Design review: a minibinder against a bacterial toxin

A phenylalanine on a strand near the N-terminus of the target, a bacterial toxin, stands out in a site made mostly of helices. Leucines and another phenylalanine lie near it, and the rest of the site mixes small, polar and charged side chains. The binder has 88 residues and faces the site with its second and third helices. Every structure and outcome here is computed, not measured in an assay.

Target sequence: MGGFVLTREAKEDLKAIARYTQDTWGKEQRNRYLAELDRGFHALAADPLKGQDCGDIRPGYRKYPVGRHFIFYRAIDGGIEVVRVLHGRMDVRGRMATQF

Starting binder sequence: MKEKIKNLIDLAIDKFPSQRLIFESMYDDAEDEYKDEDKFADAVLDIVEDWLNQLKRDAKEFGYDKDSPEFKEGHKEVMKRVEELKNR

Here is the predicted structure of the unmutated complex.
Amino acid sequence: MGGFVLTREAKEDLKAIARYTQDTWGKEQRNRYLAELDRGFHALAADPLKGQDCGDIRPGYRKYPVGRHFIFYRAIDGGIEVVRVLHGRMDVRGRMATQF
Amino acid sequence: MKEKIKNLIDLAIDKFPSQRLIFESMYDDAEDEYKDEDKFADAVLDIVEDWLNQLKRDAKEFGYDKDSPEFKEGHKEVMKRVEELKNR
Repeated sequence: MGGFVLTREAKEDLKAIARYTQDTWGKEQRNRYLAELDRGFHALAADPLKGQDCGDIRPGYRKYPVGRHFIFYRAIDGGIEVVRVLHGRMDVRGRMATQF
Repeated sequence: MKEKIKNLIDLAIDKFPSQRLIFESMYDDAEDEYKDEDKFADAVLDIVEDWLNQLKRDAKEFGYDKDSPEFKEGHKEVMKRVEELKNR
């Protein structure tokens, strides 16, 4: 069973999502959404080719939709590395190109 | 105290691995908000307890069978640790 690791940028993305969701809809909805993202990460770790190739943005990267966000990740030995978790309306090209 | 709370979070994730992001966010948010170790610990303990109660109420929604021995033992073990740390 594969695992997932998070970049610093992905951790910051998740912190912002959790804060926004809690401030907007409360703790219960925040926890439901984080659980949905967690299921997404585990599913991708178990099957890294599940997401759509987005090599036009960055070679080797894939994306997978969960809720209102896309999980951007790459396959690694033993699972995946989650690189970013970005809202579907964000300028993905700009955010992925700067690389933190 | 931070080490004891981190061990609690690790225990919670061990018993409920599909809830990893939720438990990690509880620790991180409290660490960012509170410099006082007692306030930090109290905040995490309250939030973990609240979540465990909700998880028991809504277990099926999150993929658990609240009546299974695995769920009952995991829930009991984490709650016991929360109570021990509250009574420090």

All mutations are in the binder. Each mutant is made from and compared with the reference, the best design up to that point, which at first is the starting binder.

1. L21→N replaces a helix 2 leucine that lies against target F4, L37, D38 and F41 and hydrogen-bonds to D38 through its backbone. Once this mutation is made, the binder is predicted to hold the target more loosely. The mutant has no reliable modelled placement, so its contacts are unknown. A polar amide is probably a poor partner for this largely hydrophobic patch. The reference keeps L21.

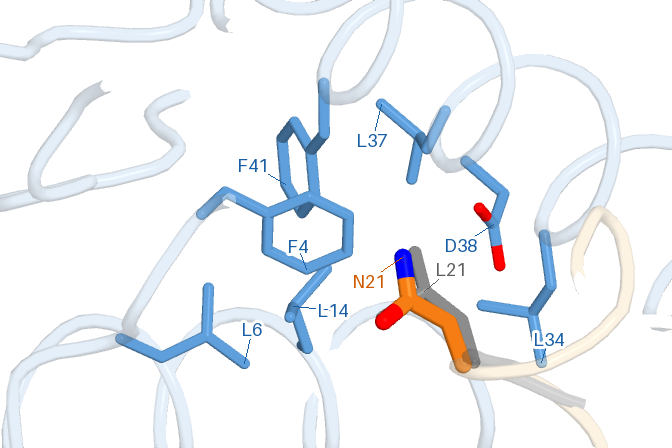
L21→N laid onto the reference pose, with the old side chain in gray, the new one in orange and target residues, including F4, L37, D38 and F41, in blue. In every panel, a dashed line is a polar contact in that particular model; the text goes by what most predictions agree on, which may be fewer bonds.

2. Q19→Y and L21→N combine the same helix 2 substitution with a change in the preceding loop, where Q19 only grazes target A35 and D38. After both mutations, the predicted affinity is lower, and neither is kept. The bound arrangement is again uncertain. L21→N is unfavorable by itself and the tyrosine does not rescue it, but the effect of Q19→Y alone cannot be told.

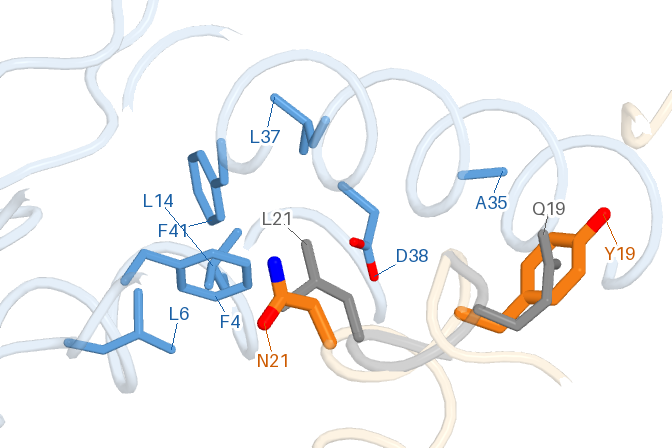
Q19→Y and L21→N laid onto the reference pose, near target F4, A35, L37, D38 and F41.

3. L21→I puts an isomer of leucine at the hydrophobic patch, while E61→Y replaces a helix 3 glutamate that rests against target R32 and forms a salt bridge with it. In summary, the pair is a predicted setback, and the reference stands. No dependable pose emerges. Isoleucine branches closer to the backbone and may fit the patch less well, and tyrosine has no charge to offer R32. Either or both could be responsible.

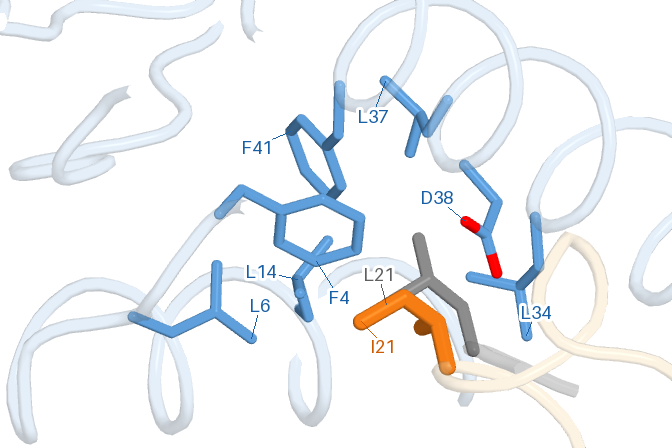
L21→I among target F4, L14, L37, D38 and F41.

4. Q19→S shortens the loop residue near target A35 and D38, and Q54→I replaces a helix 3 glutamine lying against target E28. With these mutations in place, the binder is expected to bind about as before, so the reference is unchanged. S19 still brushes D38, and I54 keeps the contact with E28. Binder L21 loses touch with target F4, and binder R57 comes near the like charge of target R32. Neither glutamine appears essential, although opposing effects could be cancelling.

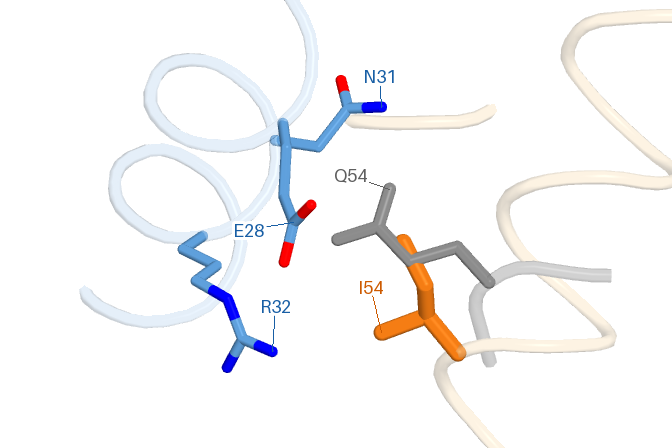
Q54→I beside target E28, N31 and R32.

5. L21→R puts a long, positive side chain where leucine meets target F4, L37, D38 and F41. After this mutation, the computed affinity is lower, and L21 stays. The binder cannot be placed with confidence. Arginine could in principle pair with D38, but the cost of bringing a charge among the nonpolar residues around it probably outweighs any such gain.

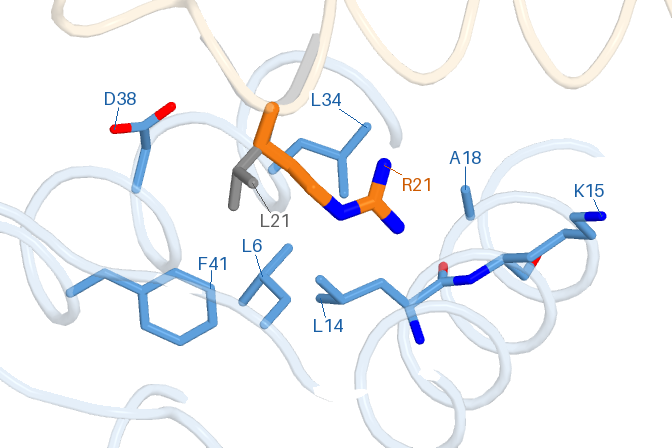
L21→R laid onto the reference pose, near target L6, L14, L34, D38 and F41.

6. R20→P alters a helix 2 arginine that lies against target F4 and hydrogen-bonds to the F4 backbone, while its own backbone bonds to target D38. The prediction amounts to a setback, and R20 is retained. There is no trustworthy pose to inspect. Proline lacks both the reach of arginine and a backbone NH, so it may forfeit the interactions with both target residues, and it may also distort the start of the helix.

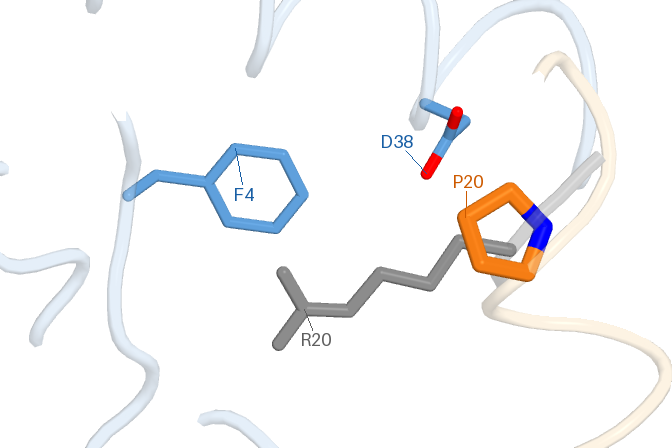
R20→P beside target F4 and D38.

7. P17→Y changes a loop proline in marginal contact with target D38 and H42, and W51→Q replaces the helix 3 tryptophan that rests on target N31. Once both are introduced, predicted binding is looser, and neither is carried forward. The mutant's contacts cannot be assigned reliably. Losing the aromatic surface over N31 is one plausible cause and loosening the loop is another, but this pair does not separate them.

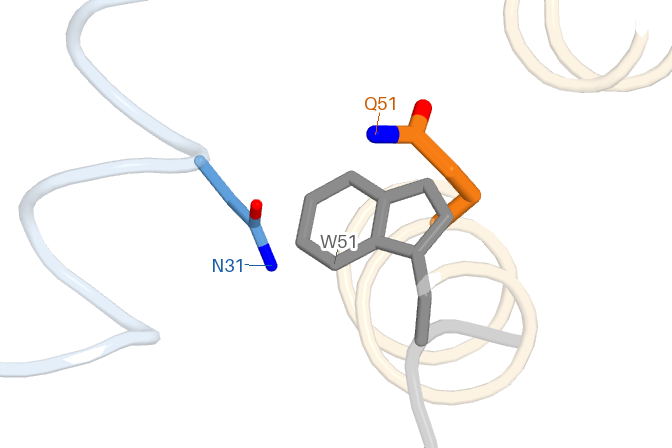
W51→Q laid onto the reference pose, next to target N31.

8. L21→G removes the side chain that meets target F4, L37, D38 and F41. After its removal, the expected affinity is lower, and the reference stays. No well-defined complex is predicted. Glycine could still make a backbone hydrogen bond to D38, so the loss more likely reflects an uncovered hydrophobic patch, a more flexible helix, or both.

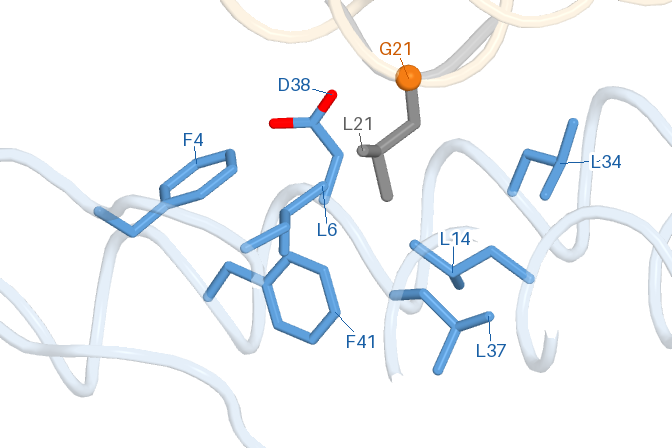
L21→G laid onto the reference pose, facing target F4, L37, D38 and F41.

9. Q54→E turns the helix 3 amide that touches target E28 into an acid of nearly the same shape. The computed verdict is a setback, so Q54 remains. The pose is uncertain, but repulsion from E28 is a reasonable inference. It agrees with mutant 4, in which an uncharged isoleucine at this position is tolerated.

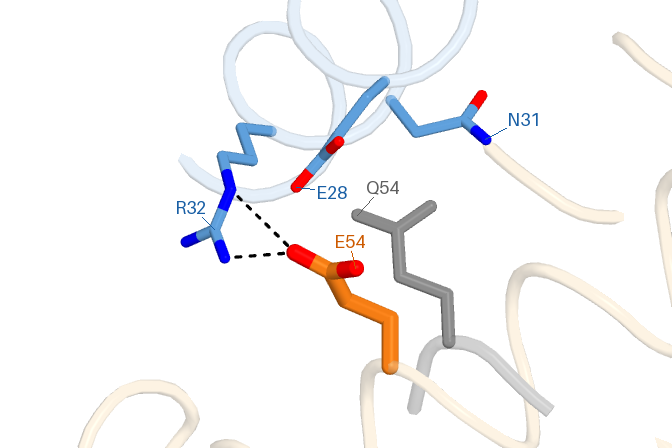
Q54→E beside target E28, N31 and R32.

10. I47→D places an acid at a helix 3 position where isoleucine has no consistent contact with the target. With this mutation, the binder is predicted to bind far more tightly, and the mutant becomes the reference. D47 forms a salt bridge with target K27. Meanwhile binder D50 gives up its own bridge to K27, and binder L21 and Q54 lose contact with target F4 and E28, respectively. The likely benefit is that an idle hydrophobic position now complements a positive part of the target, although this exchange of contacts hardly explains so large a gain.

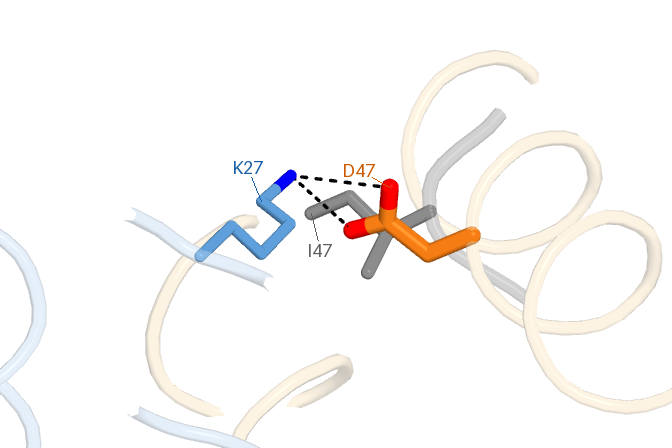
I47→D next to target K27.

11. I22→M replaces a helix 2 isoleucine seated against target N31, L34 and A35. After this mutation, the predicted affinity is far lower, and I22 is kept. The mutant finds no convincing position on the target. Since methionine is also hydrophobic, shape seems to be the issue: a compact, branched side chain probably suits this stretch of target helix better than a longer, flexible one.

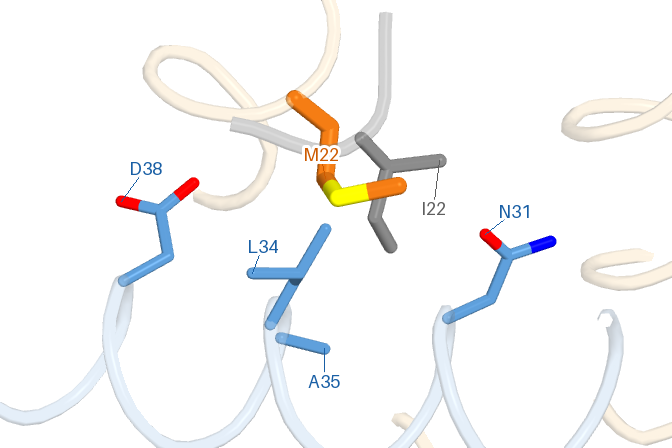
I22→M facing target N31, L34, A35 and D38.

12. W51→F substitutes a smaller aromatic ring for the tryptophan on target N31. In summary, this is a large predicted improvement, and the new reference carries both D47 and F51. The phenylalanine still rests on N31. Binder L21 regains target F4, binder D50 recovers its salt bridge with target K27, and binder Q54 hydrogen-bonds to the backbone of target E28, while binder D29 loses its salt bridge with target R30. Changes across both helices suggest that the smaller ring lets the whole binder seat better.

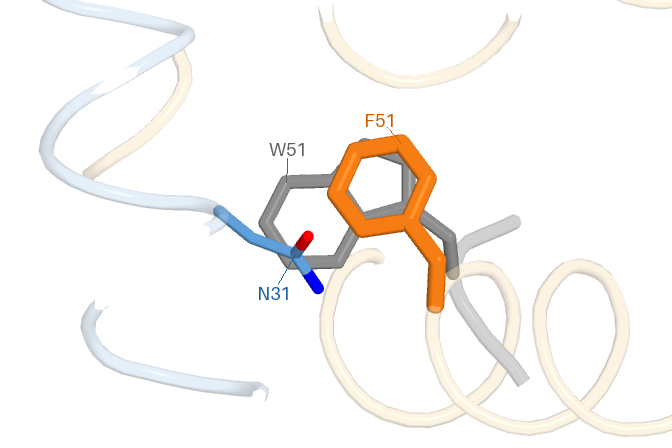
W51→F next to target N31.

13. L21→Y enlarges the leucine, which in this reference touches target L14 as well as F4, L37, D38 and F41, and D47→E lengthens the acid paired with target K27. Once both are made, modelled binding is looser, and the reference stands. E47 keeps the salt bridge. Y21 keeps the backbone hydrogen bond to D38, but its ring lies against target L6, L14 and L34, leaving F4, L37 and F41. Binder P17 gains a backbone hydrogen bond to target H42. The shifted packing makes tyrosine the likelier cause, though neither mutation is tested alone.

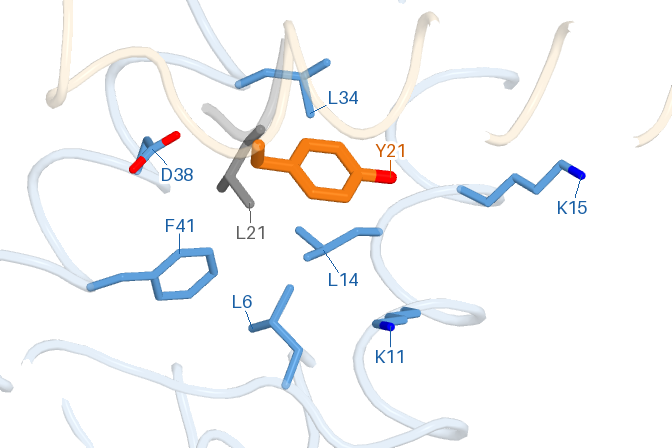
L21→Y among target L6, L14, L34, D38 and F41.

14. F51→Y adds a hydroxyl to the ring resting on target N31. After this addition, the computed affinity is lower, and F51 stays. Y51 still contacts N31, and binder D29 even recovers its salt bridge with target R30, so the contacts do not explain the result. Taken with the tryptophan comparison, it suggests that extra bulk or polarity on the ring is unwelcome here.

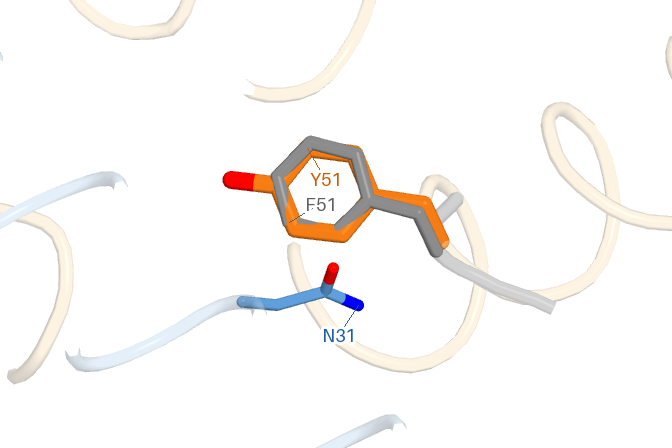
F51→Y next to target N31.

15. R20→N puts a short amide in place of the arginine that lies along target F4 and hydrogen-bonds to its backbone. The predicted result is a large setback, and the mutation is dropped. N20 retains only the bond from its own backbone to target D38. Both interactions with F4 disappear, and binder L21 loses F4 too. Asparagine is probably too short to tie this end of helix 2 to the target's strand.

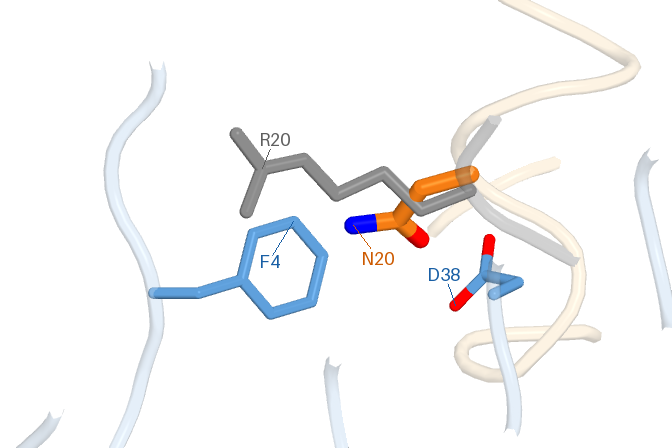
R20→N beside target F4 and D38.

16. R20→H exchanges the same arginine, with its contacts to target F4 and D38, for a small aromatic ring. With histidine in place, the binder is expected to bind more loosely, so R20 remains. H20 preserves the packing against F4 and the backbone bond to D38, but lacks the hydrogen bond to the F4 backbone. The penalty is milder than with asparagine, which suggests that the packing and the hydrogen bond each contribute.

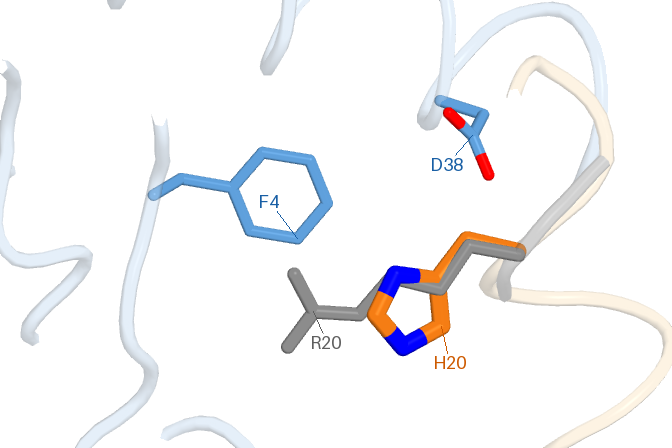
R20→H beside target F4 and D38.

17. M26→I and D29→M both lie in helix 2. In the reference, M26 only skims target R30, and D29 has little more than passing contact with target K15, A18 and R19. After these mutations, the predicted affinity is higher, and both enter the reference. I26 remains marginal at R30, whereas M29 settles against A18, R19 and R30. Binder D32 gains packing with target K15, and binder D47 now lies against target K27 without a salt bridge to it. Methionine plausibly suits the nonpolar surface formed by the alanine and the arginine stems, but the credit cannot be divided between the mutations.

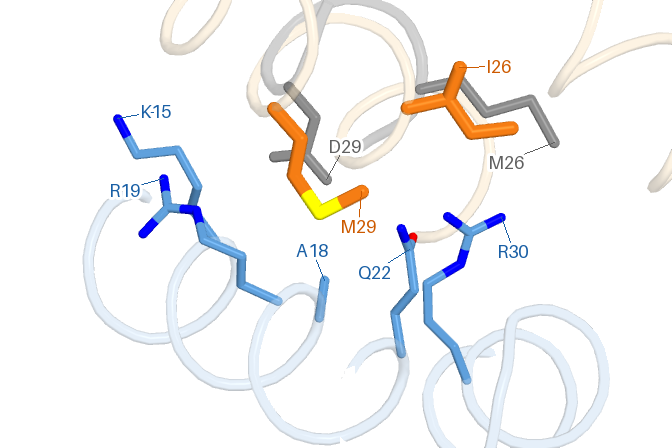
M26→I and D29→M facing target K15, A18, R19, Q22 and R30.

The best design overall is mutant 17, which carries M26→I, D29→M, I47→D and W51→F. It is predicted to bind far better than the starting binder, and its interface is modelled with confidence.

Final binder sequence: MKEKIKNLIDLAIDKFPSQRLIFESIYDMAEDEYKDEDKFADAVLDDVEDFLNQLKRDAKEFGYDKDSPEFKEGHKEVMKRVEELKNR

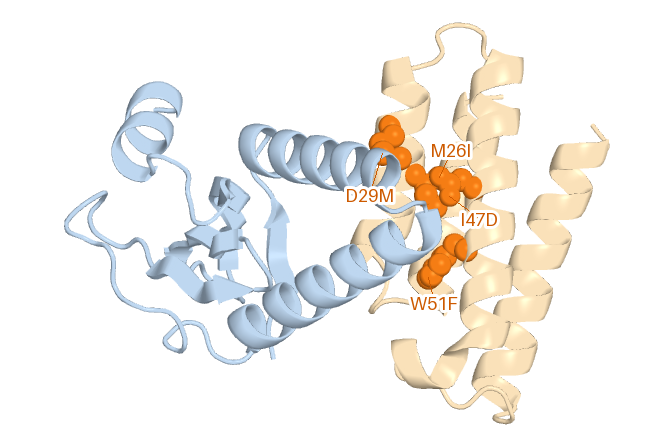
The whole final complex, with the target in pale blue, the binder in pale orange and the side chains that differ from the start as orange spheres.

On helix 2, the predictions favor a closely fitted core of R20, L21 and I22. Position 20 does best with arginine, which both lies against target F4 and reaches its backbone. Position 21 favors leucine against target F4, L14, L37 and F41, and position 22 favors compact isoleucine against target N31, L34 and A35. Farther along, M29 covers target A18, R19 and R30, though it is supported only in combination with I26.

On helix 3, the predictions favor a plain phenyl ring at position 51 over target N31, flanked by acids that meet the target's basic residues. In the final model, binder D47 pairs with target R30, binder D50 with target K27, and binder D58 and E61 with target R32. Of these acids, only D47 is supported by an isolated mutation. Binder F62, which is untested, adds packing against target N31, R32 and A35. Position 54 faces the acidic target E28 and fares better uncharged than negative.

The predictions argue against proline or shorter side chains at 20, glycine or polar and charged residues at 21, methionine at 22, larger or more polar rings at 51, and glutamate at 54. Isoleucine or tyrosine at 21 and glutamine at 51 also look unpromising, though each is seen only alongside another mutation.